Biochemist: Which surface does this nanobody cover on its target, a bacterial polymerase beta nucleotidyltransferase domain-containing protein?

Target: MVAQEIRDIVSRFVEVVASRGIHIDKTMLYGSFATGTQTPDSDLDIAVISCDFGRDRYTEGKMLMQIAWRIDSRLHPVPVSIDSYMNDTWIPLIYEIREHGVEVS

Starting nanobody: QVQLQESGGGLVQPGGSLRLSCAASGFIESILAYRWYRQAPGEEREFVAFILSFSDGTNYADSVKGRFTISRDNGKNTLYLQMNSLKPEDTAVYFCVARGVGGGSSWGQGTQVTVSS

Computed backbone of the complex, before any changes:
Amino acid sequence: MVAQEIRDIVSRFVEVVASRGIHIDKTMLYGSFATGTQTPDSDLDIAVISCDFGRDRYTEGKMLMQIAWRIDSRLHPVPVSIDSYMNDTWIPLIYEIREHGVEVS
Amino acid sequence: QVQLQESGGGLVQPGGSLRLSCAASGFIESILAYRWYRQAPGEEREFVAFILSFSDGTNYADSVKGRFTISRDNGKNTLYLQMNSLKPEDTAVYFCVARGVGGGSSWGQGTQVTVSS
């Protein structure tokens, strides 16, 4: 179960991302917060799945990180294209998000 | 792949200063943010400071605010931690960490800082 505090942090992050004109298809929490193994200083690993991602992951990643650090410095957002999320299930990160991630928005 | 190497640790008296360096090499274009962590013997590691790789966004643990300053020199691919007004409770192994666009982190091997009279 993901704590309400964490859901609130993610909701604020997602609202700002959406306000920038990004269509968010799905938001997945993964890593230690998804499995309940977190410590107080653990990263909040968030995959932002969007049809608007996939062209330039560095530009997309910088934009997400610029939004995230002002909300909670534990946020570690990763831009994921909807195509990769649906089709690249053999990639270790995508597999982890799909198999152990928790949808949070 | 990103490699990180810390340096600049040592023995210093209380009230003294020390500057840690962290040299980054490899696929440094993937780095979005850097952090310093520290770990004292028998304790869990503790967040110290954060900086964006591409702008001036920074954050600090309350225990070090006003005493420590994180900075970077992108021309040298080097991260710094200026530590002033050092206290015995700052004694720890200090690690630099790089957070990449692909969801991974790279850790240095650490540098020891000892603050004792």

Structural biologist: A helix running through R57, Y58, K62, M65, Q66 and W69, the strand around H76, and loops carrying D41, D43, S73 and R74. Both chains are numbered sequentially, without antibody conventions. All structures and binding outcomes here are computed, with no measurements behind them.

Biochemist: Would dropping the variant with F54->V and G102->N mean missing a better binder?

Structural biologist: No, predicted binding declines. In CDR2, F54 lies against the target's K62, M65 and Q66, while valine reaches only K62. That loss may outweigh the new hydrogen bond from N102 in CDR3 to target R57.

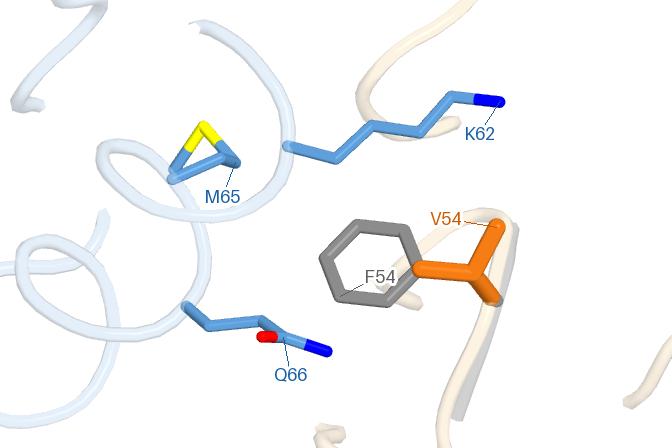
F54->V beside target K62, M65 and Q66, with the old side chain gray, the new orange and target residues blue. Throughout, dashed lines are the polar contacts of just the one model drawn; a bond that most other predictions lack is treated as absent in the text.

Biochemist: Would L52->G with V101->D be preferred over the working design?

Structural biologist: No, it is predicted to be far worse, with no reliable placement. Glycine removes the CDR2 side chain resting on target W69. Aspartate might have suited V101's partner, target R57, but the pair gives up two hydrophobic side chains.

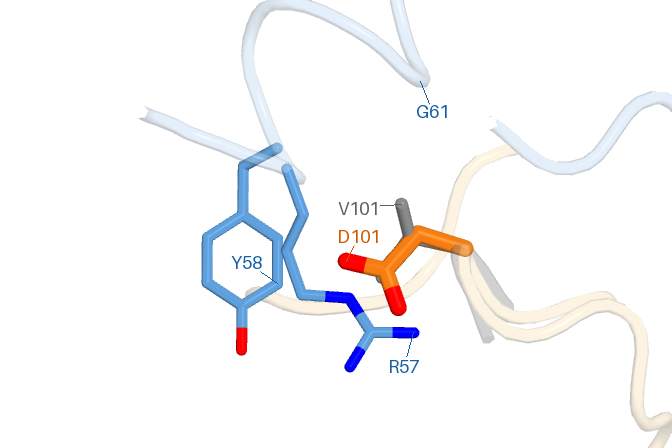
V101->D overlaid on the earlier pose, near target R57, Y58 and G61.

Biochemist: Do R35->Y and G102->H make binding tighter or looser?

Structural biologist: Much looser in the prediction, and no convincing complex forms. R35 in CDR1 has a salt bridge to target D43 and a hydrogen bond to the S73 backbone. Tyrosine cannot supply that charge, though histidine at the previously peripheral position 102 may also contribute.

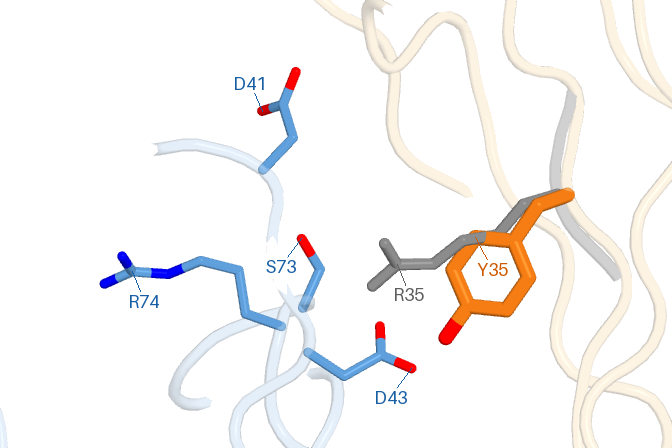
R35->Y overlaid on the earlier pose, near target D41, D43, S73 and R74.

Biochemist: Does R99->I with G100->Y improve binding?

Structural biologist: Yes, as modelled, and this becomes the working design. In CDR3, R99's salt bridge to target D43 and hydrogen bonds along S73 to H76 give way to isoleucine packing against M65 and H76. Y100 keeps glycine's backbone bond to H76. Nonpolar packing may suit this spot, but the replacements share the credit.

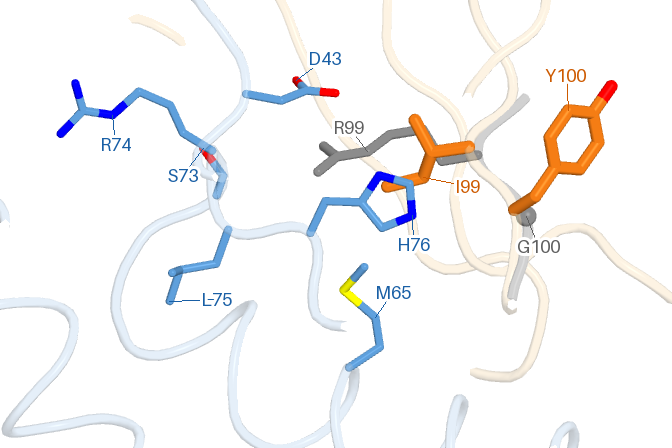
R99->I and G100->Y with target D43, M65 and S73 to H76.

Biochemist: Is the variant with S30->R, L32->F and F54->H a poorer binder?

Structural biologist: Yes, far poorer by prediction, without a dependable pose. S30 only grazes the target, but L32 in CDR1 and F54 both cover its K62 and M65. Altering both may spoil the fit on the helix.

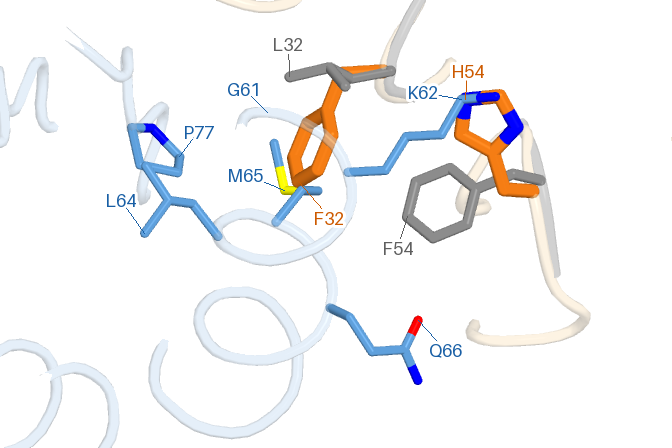
L32->F and F54->H overlaid on the earlier pose, near target G61, K62, M65 and Q66.

Biochemist: I'm tempted to drop F54->D with I99->Y. Would I miss anything?

Structural biologist: No, expected binding falls sharply, and the nanobody finds no clear position. Both original residues touch target M65, and a short carboxylate is probably a poor substitute for a ring there. Tyrosine's part is unresolved.

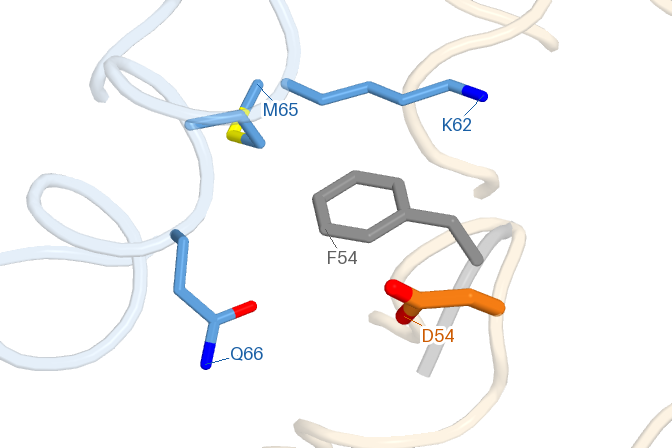
F54->D overlaid on the earlier pose, near target K62, M65 and Q66.

Biochemist: Would F54->E with V101->T engage the target better?

Structural biologist: No, the working design is predicted to bind far better. E54 forms a salt bridge with target K62 but leaves M65 and Q66, and the binder's I99 also loses M65. T101 keeps the contact valine now makes with target Y58, so uncovering M65 seems the likelier cost.

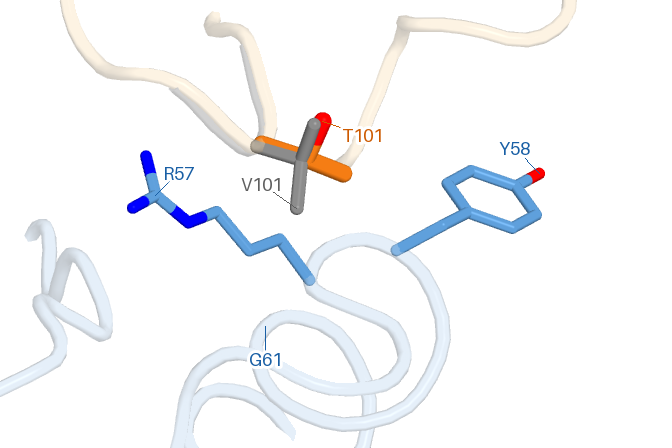
V101->T near target R57, Y58 and G61.

Biochemist: Tighter or looser with F54->D and G103->R?

Structural biologist: Far looser, as computed. D54 likewise pairs with target K62 and abandons M65 and Q66, while R103 merely brushes H76. The binder's Y37 also loses hydrogen bonds to D41 and D43. A salt bridge apparently cannot replace the ring's packing.

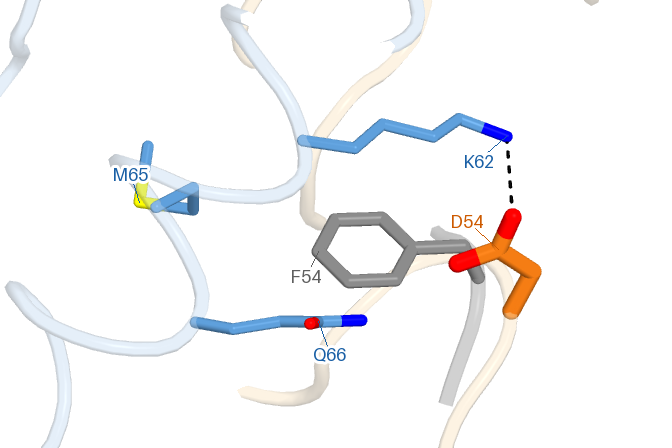
F54->D beside target K62, M65 and Q66.

Biochemist: Do F50->M, T58->M and I99->Q improve binding?

Structural biologist: Yes, predicted binding improves, and all three carry forward. In CDR2, M50 keeps target S73 but loses M65 and W69, and the binder's M58 remains peripheral. Q99 packs against M65 and H76 as isoleucine did. Binder R35 shifts from D43 to H76, and N59 gains packing on W69. These exchanges don't clearly explain the gain.

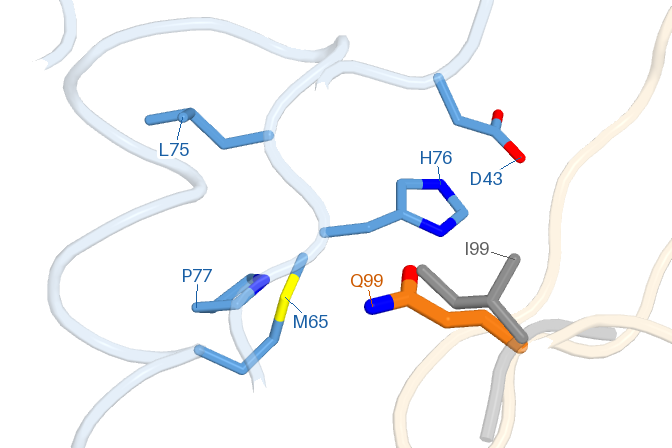
I99->Q among target D43, M65, L75, H76 and P77.

Biochemist: Do E29->W and L32->N make a poorer binder?

Structural biologist: Yes, much poorer in the model, with no trustworthy pose. E29 scarcely reaches target Y58, whereas L32 sits against G61, K62 and M65. Asparagine is probably too polar for that patch, although the bulky tryptophan could also interfere.

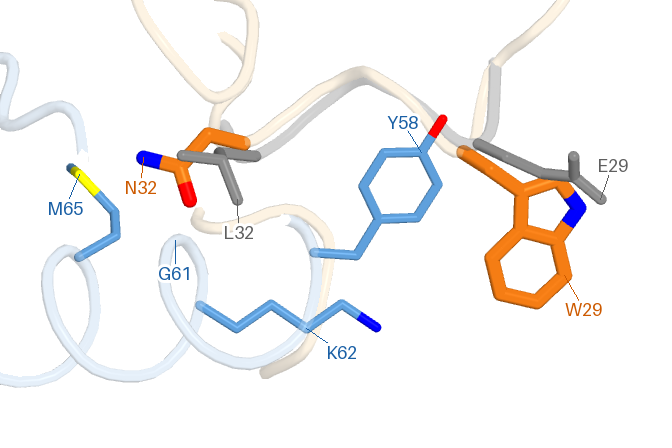
L32->N and E29->W overlaid on the earlier pose, near target Y58, G61, K62 and M65.

Biochemist: Would discarding L32->F with V101->I cost me a better binder?

Structural biologist: No, predicted binding drops steeply. F32 trades target K62 for H76 and P77, and I101 adds K62 to valine's Y58 contact. Meanwhile binder R35 loses H76, and N59 its hydrogen bond to S73. The larger side chains may displace their neighbours.

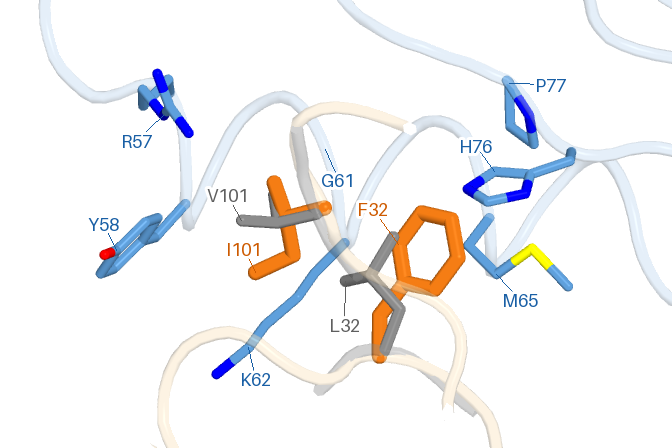
V101->I and L32->F with target Y58, G61, K62, M65, H76 and P77.

Biochemist: Would F54->Y with S105->D be preferred?

Structural biologist: No, the prediction favors the working design. Y54 hydrogen-bonds to target K62 and Q66 but loses phenylalanine's packing on M65 and Q66. In CDR3, D105 puts a negative charge near target D43 where serine was neutral. Either could hurt.

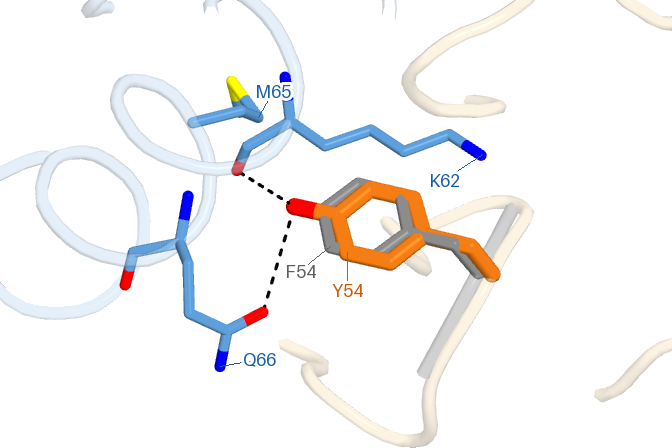
F54->Y beside target K62, M65 and Q66.

Biochemist: Do the binder replacements G57->Y and M58->Q tighten or loosen binding?

Structural biologist: They are predicted to loosen it greatly. Both CDR2 positions start at the edge of target W69. Q58 stays there, while tyrosine reaches Q66, W69 and R70. However, binder F27 loses packing on target Y58, and F47 on D41 and S73, suggesting that the nanobody sits differently.

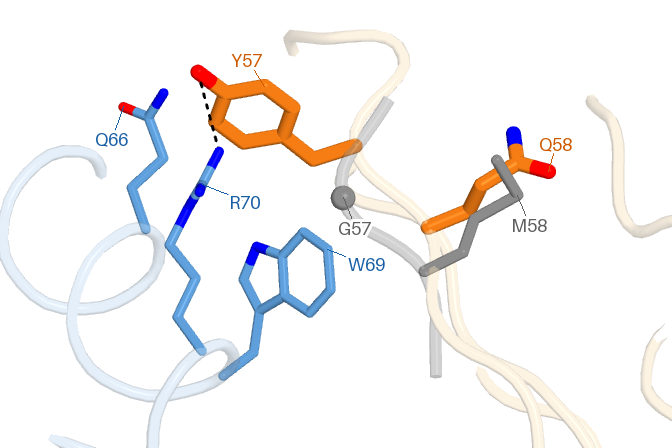
Binder G57->Y and M58->Q near target Q66, W69 and R70.

Biochemist: Does R35->P with L52->Y improve binding?

Structural biologist: No, modelled binding is far worse, and no credible complex emerges. Proline cannot make R35's hydrogen bonds to target S73 and H76 and may distort the backbone. Tyrosine may not fit where L52 meets M65 and W69.

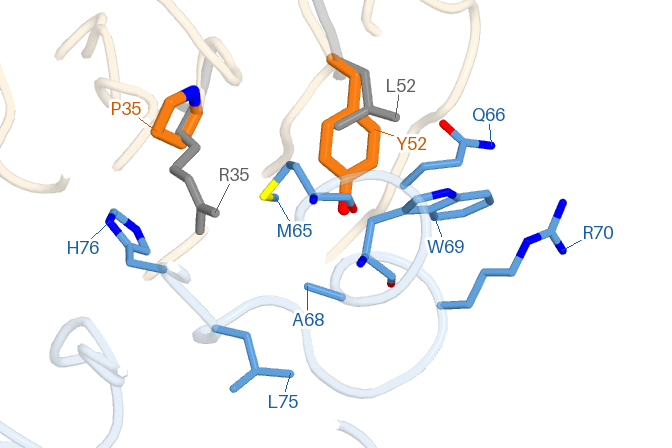
L52->Y and R35->P overlaid on the earlier pose, near target M65, W69 and H76.

Biochemist: Is V101->Y with S105->L a poorer binder?

Structural biologist: Yes, by a wide predicted margin. Y101 extends from target Y58 to G61 and K62, and L105 packs against H76, which serine hardly reached. But binder F27 loses Y58 and L32 loses G61, so the new ring may crowd out CDR1.

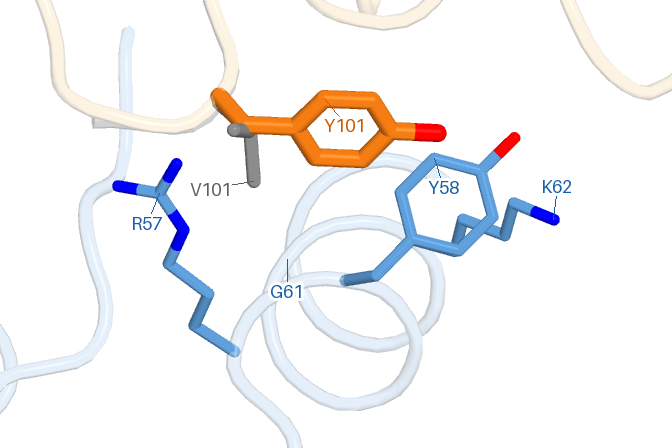
V101->Y near target R57, Y58, G61 and K62.

Biochemist: Would I miss a better binder by dropping L52->W with S55->R?

Structural biologist: No, predicted binding is far weaker, and the pose is unreliable. L52 rests on target M65 and W69, and S55 hydrogen-bonds to Q66. Two much larger side chains probably overfill that space.

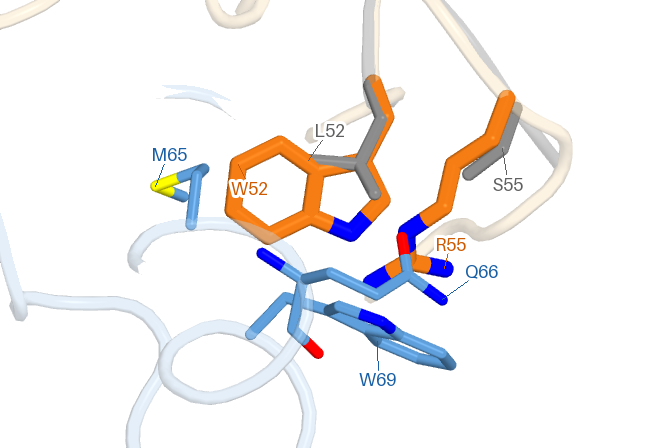
L52->W and S55->R overlaid on the earlier pose, near target M65, Q66 and W69.

Biochemist: Would Q99->W with G102->F be preferred over the working design?

Structural biologist: Yes, it is predicted to bind better, and both are kept. W99 retains target M65 and H76, adds packing on D43, R74 and L75, and hydrogen-bonds to D43. F102 lies against R57 and Y58, which glycine did not cover. Binder R35 loses H76 and L32 loses G61, but the rings seem to more than compensate, in unknown proportions.

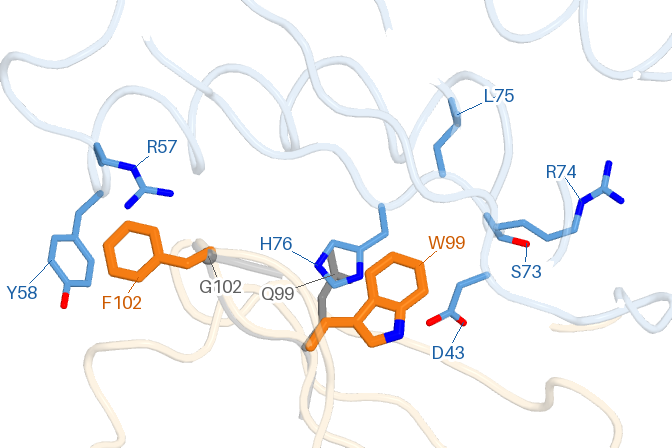
Q99->W and G102->F with target D43, R57, Y58 and S73 to H76.

Biochemist: Which design is best overall?

Structural biologist: That one, with a confidently modelled interface and far better predicted binding than the start. It carries F50->M, T58->M, R99->W, G100->Y and G102->F.

Final nanobody: QVQLQESGGGLVQPGGSLRLSCAASGFIESILAYRWYRQAPGEEREFVAMILSFSDGMNYADSVKGRFTISRDNGKNTLYLQMNSLKPEDTAVYFCVAWYVFGGSSWGQGTQVTVSS

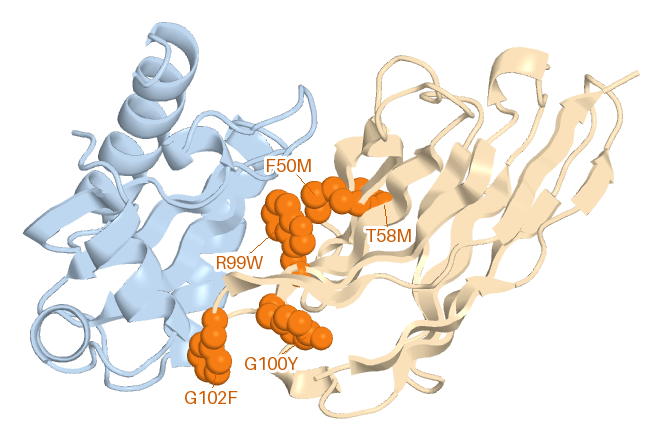
The final complex, target pale blue and binder pale orange, with side chains that differ from the start as orange spheres.

Biochemist: What does this target want from a binder?

Structural biologist: The predictions favor hydrophobic cover over its helix: binder L32 and F54 on K62 and M65, L52 and M50 on W69, and F27, V101 and F102 around Y58. Tryptophan at 99 suits the space between D43, M65 and H76, pairing a broad ring with a hydrogen-bond donor. Around these, binder R35, F47, S55, N59 and Y100 supply hydrogen bonds to the target's S73, D41, Q66, W69 and H76, respectively.

They disfavor trading F54's packing for polar contacts, replacing R35, L32 or L52, enlarging V101 or the binder's G57, and putting an acid near target D43. Since every variant combines replacements, these preferences are inferences, not isolated effects.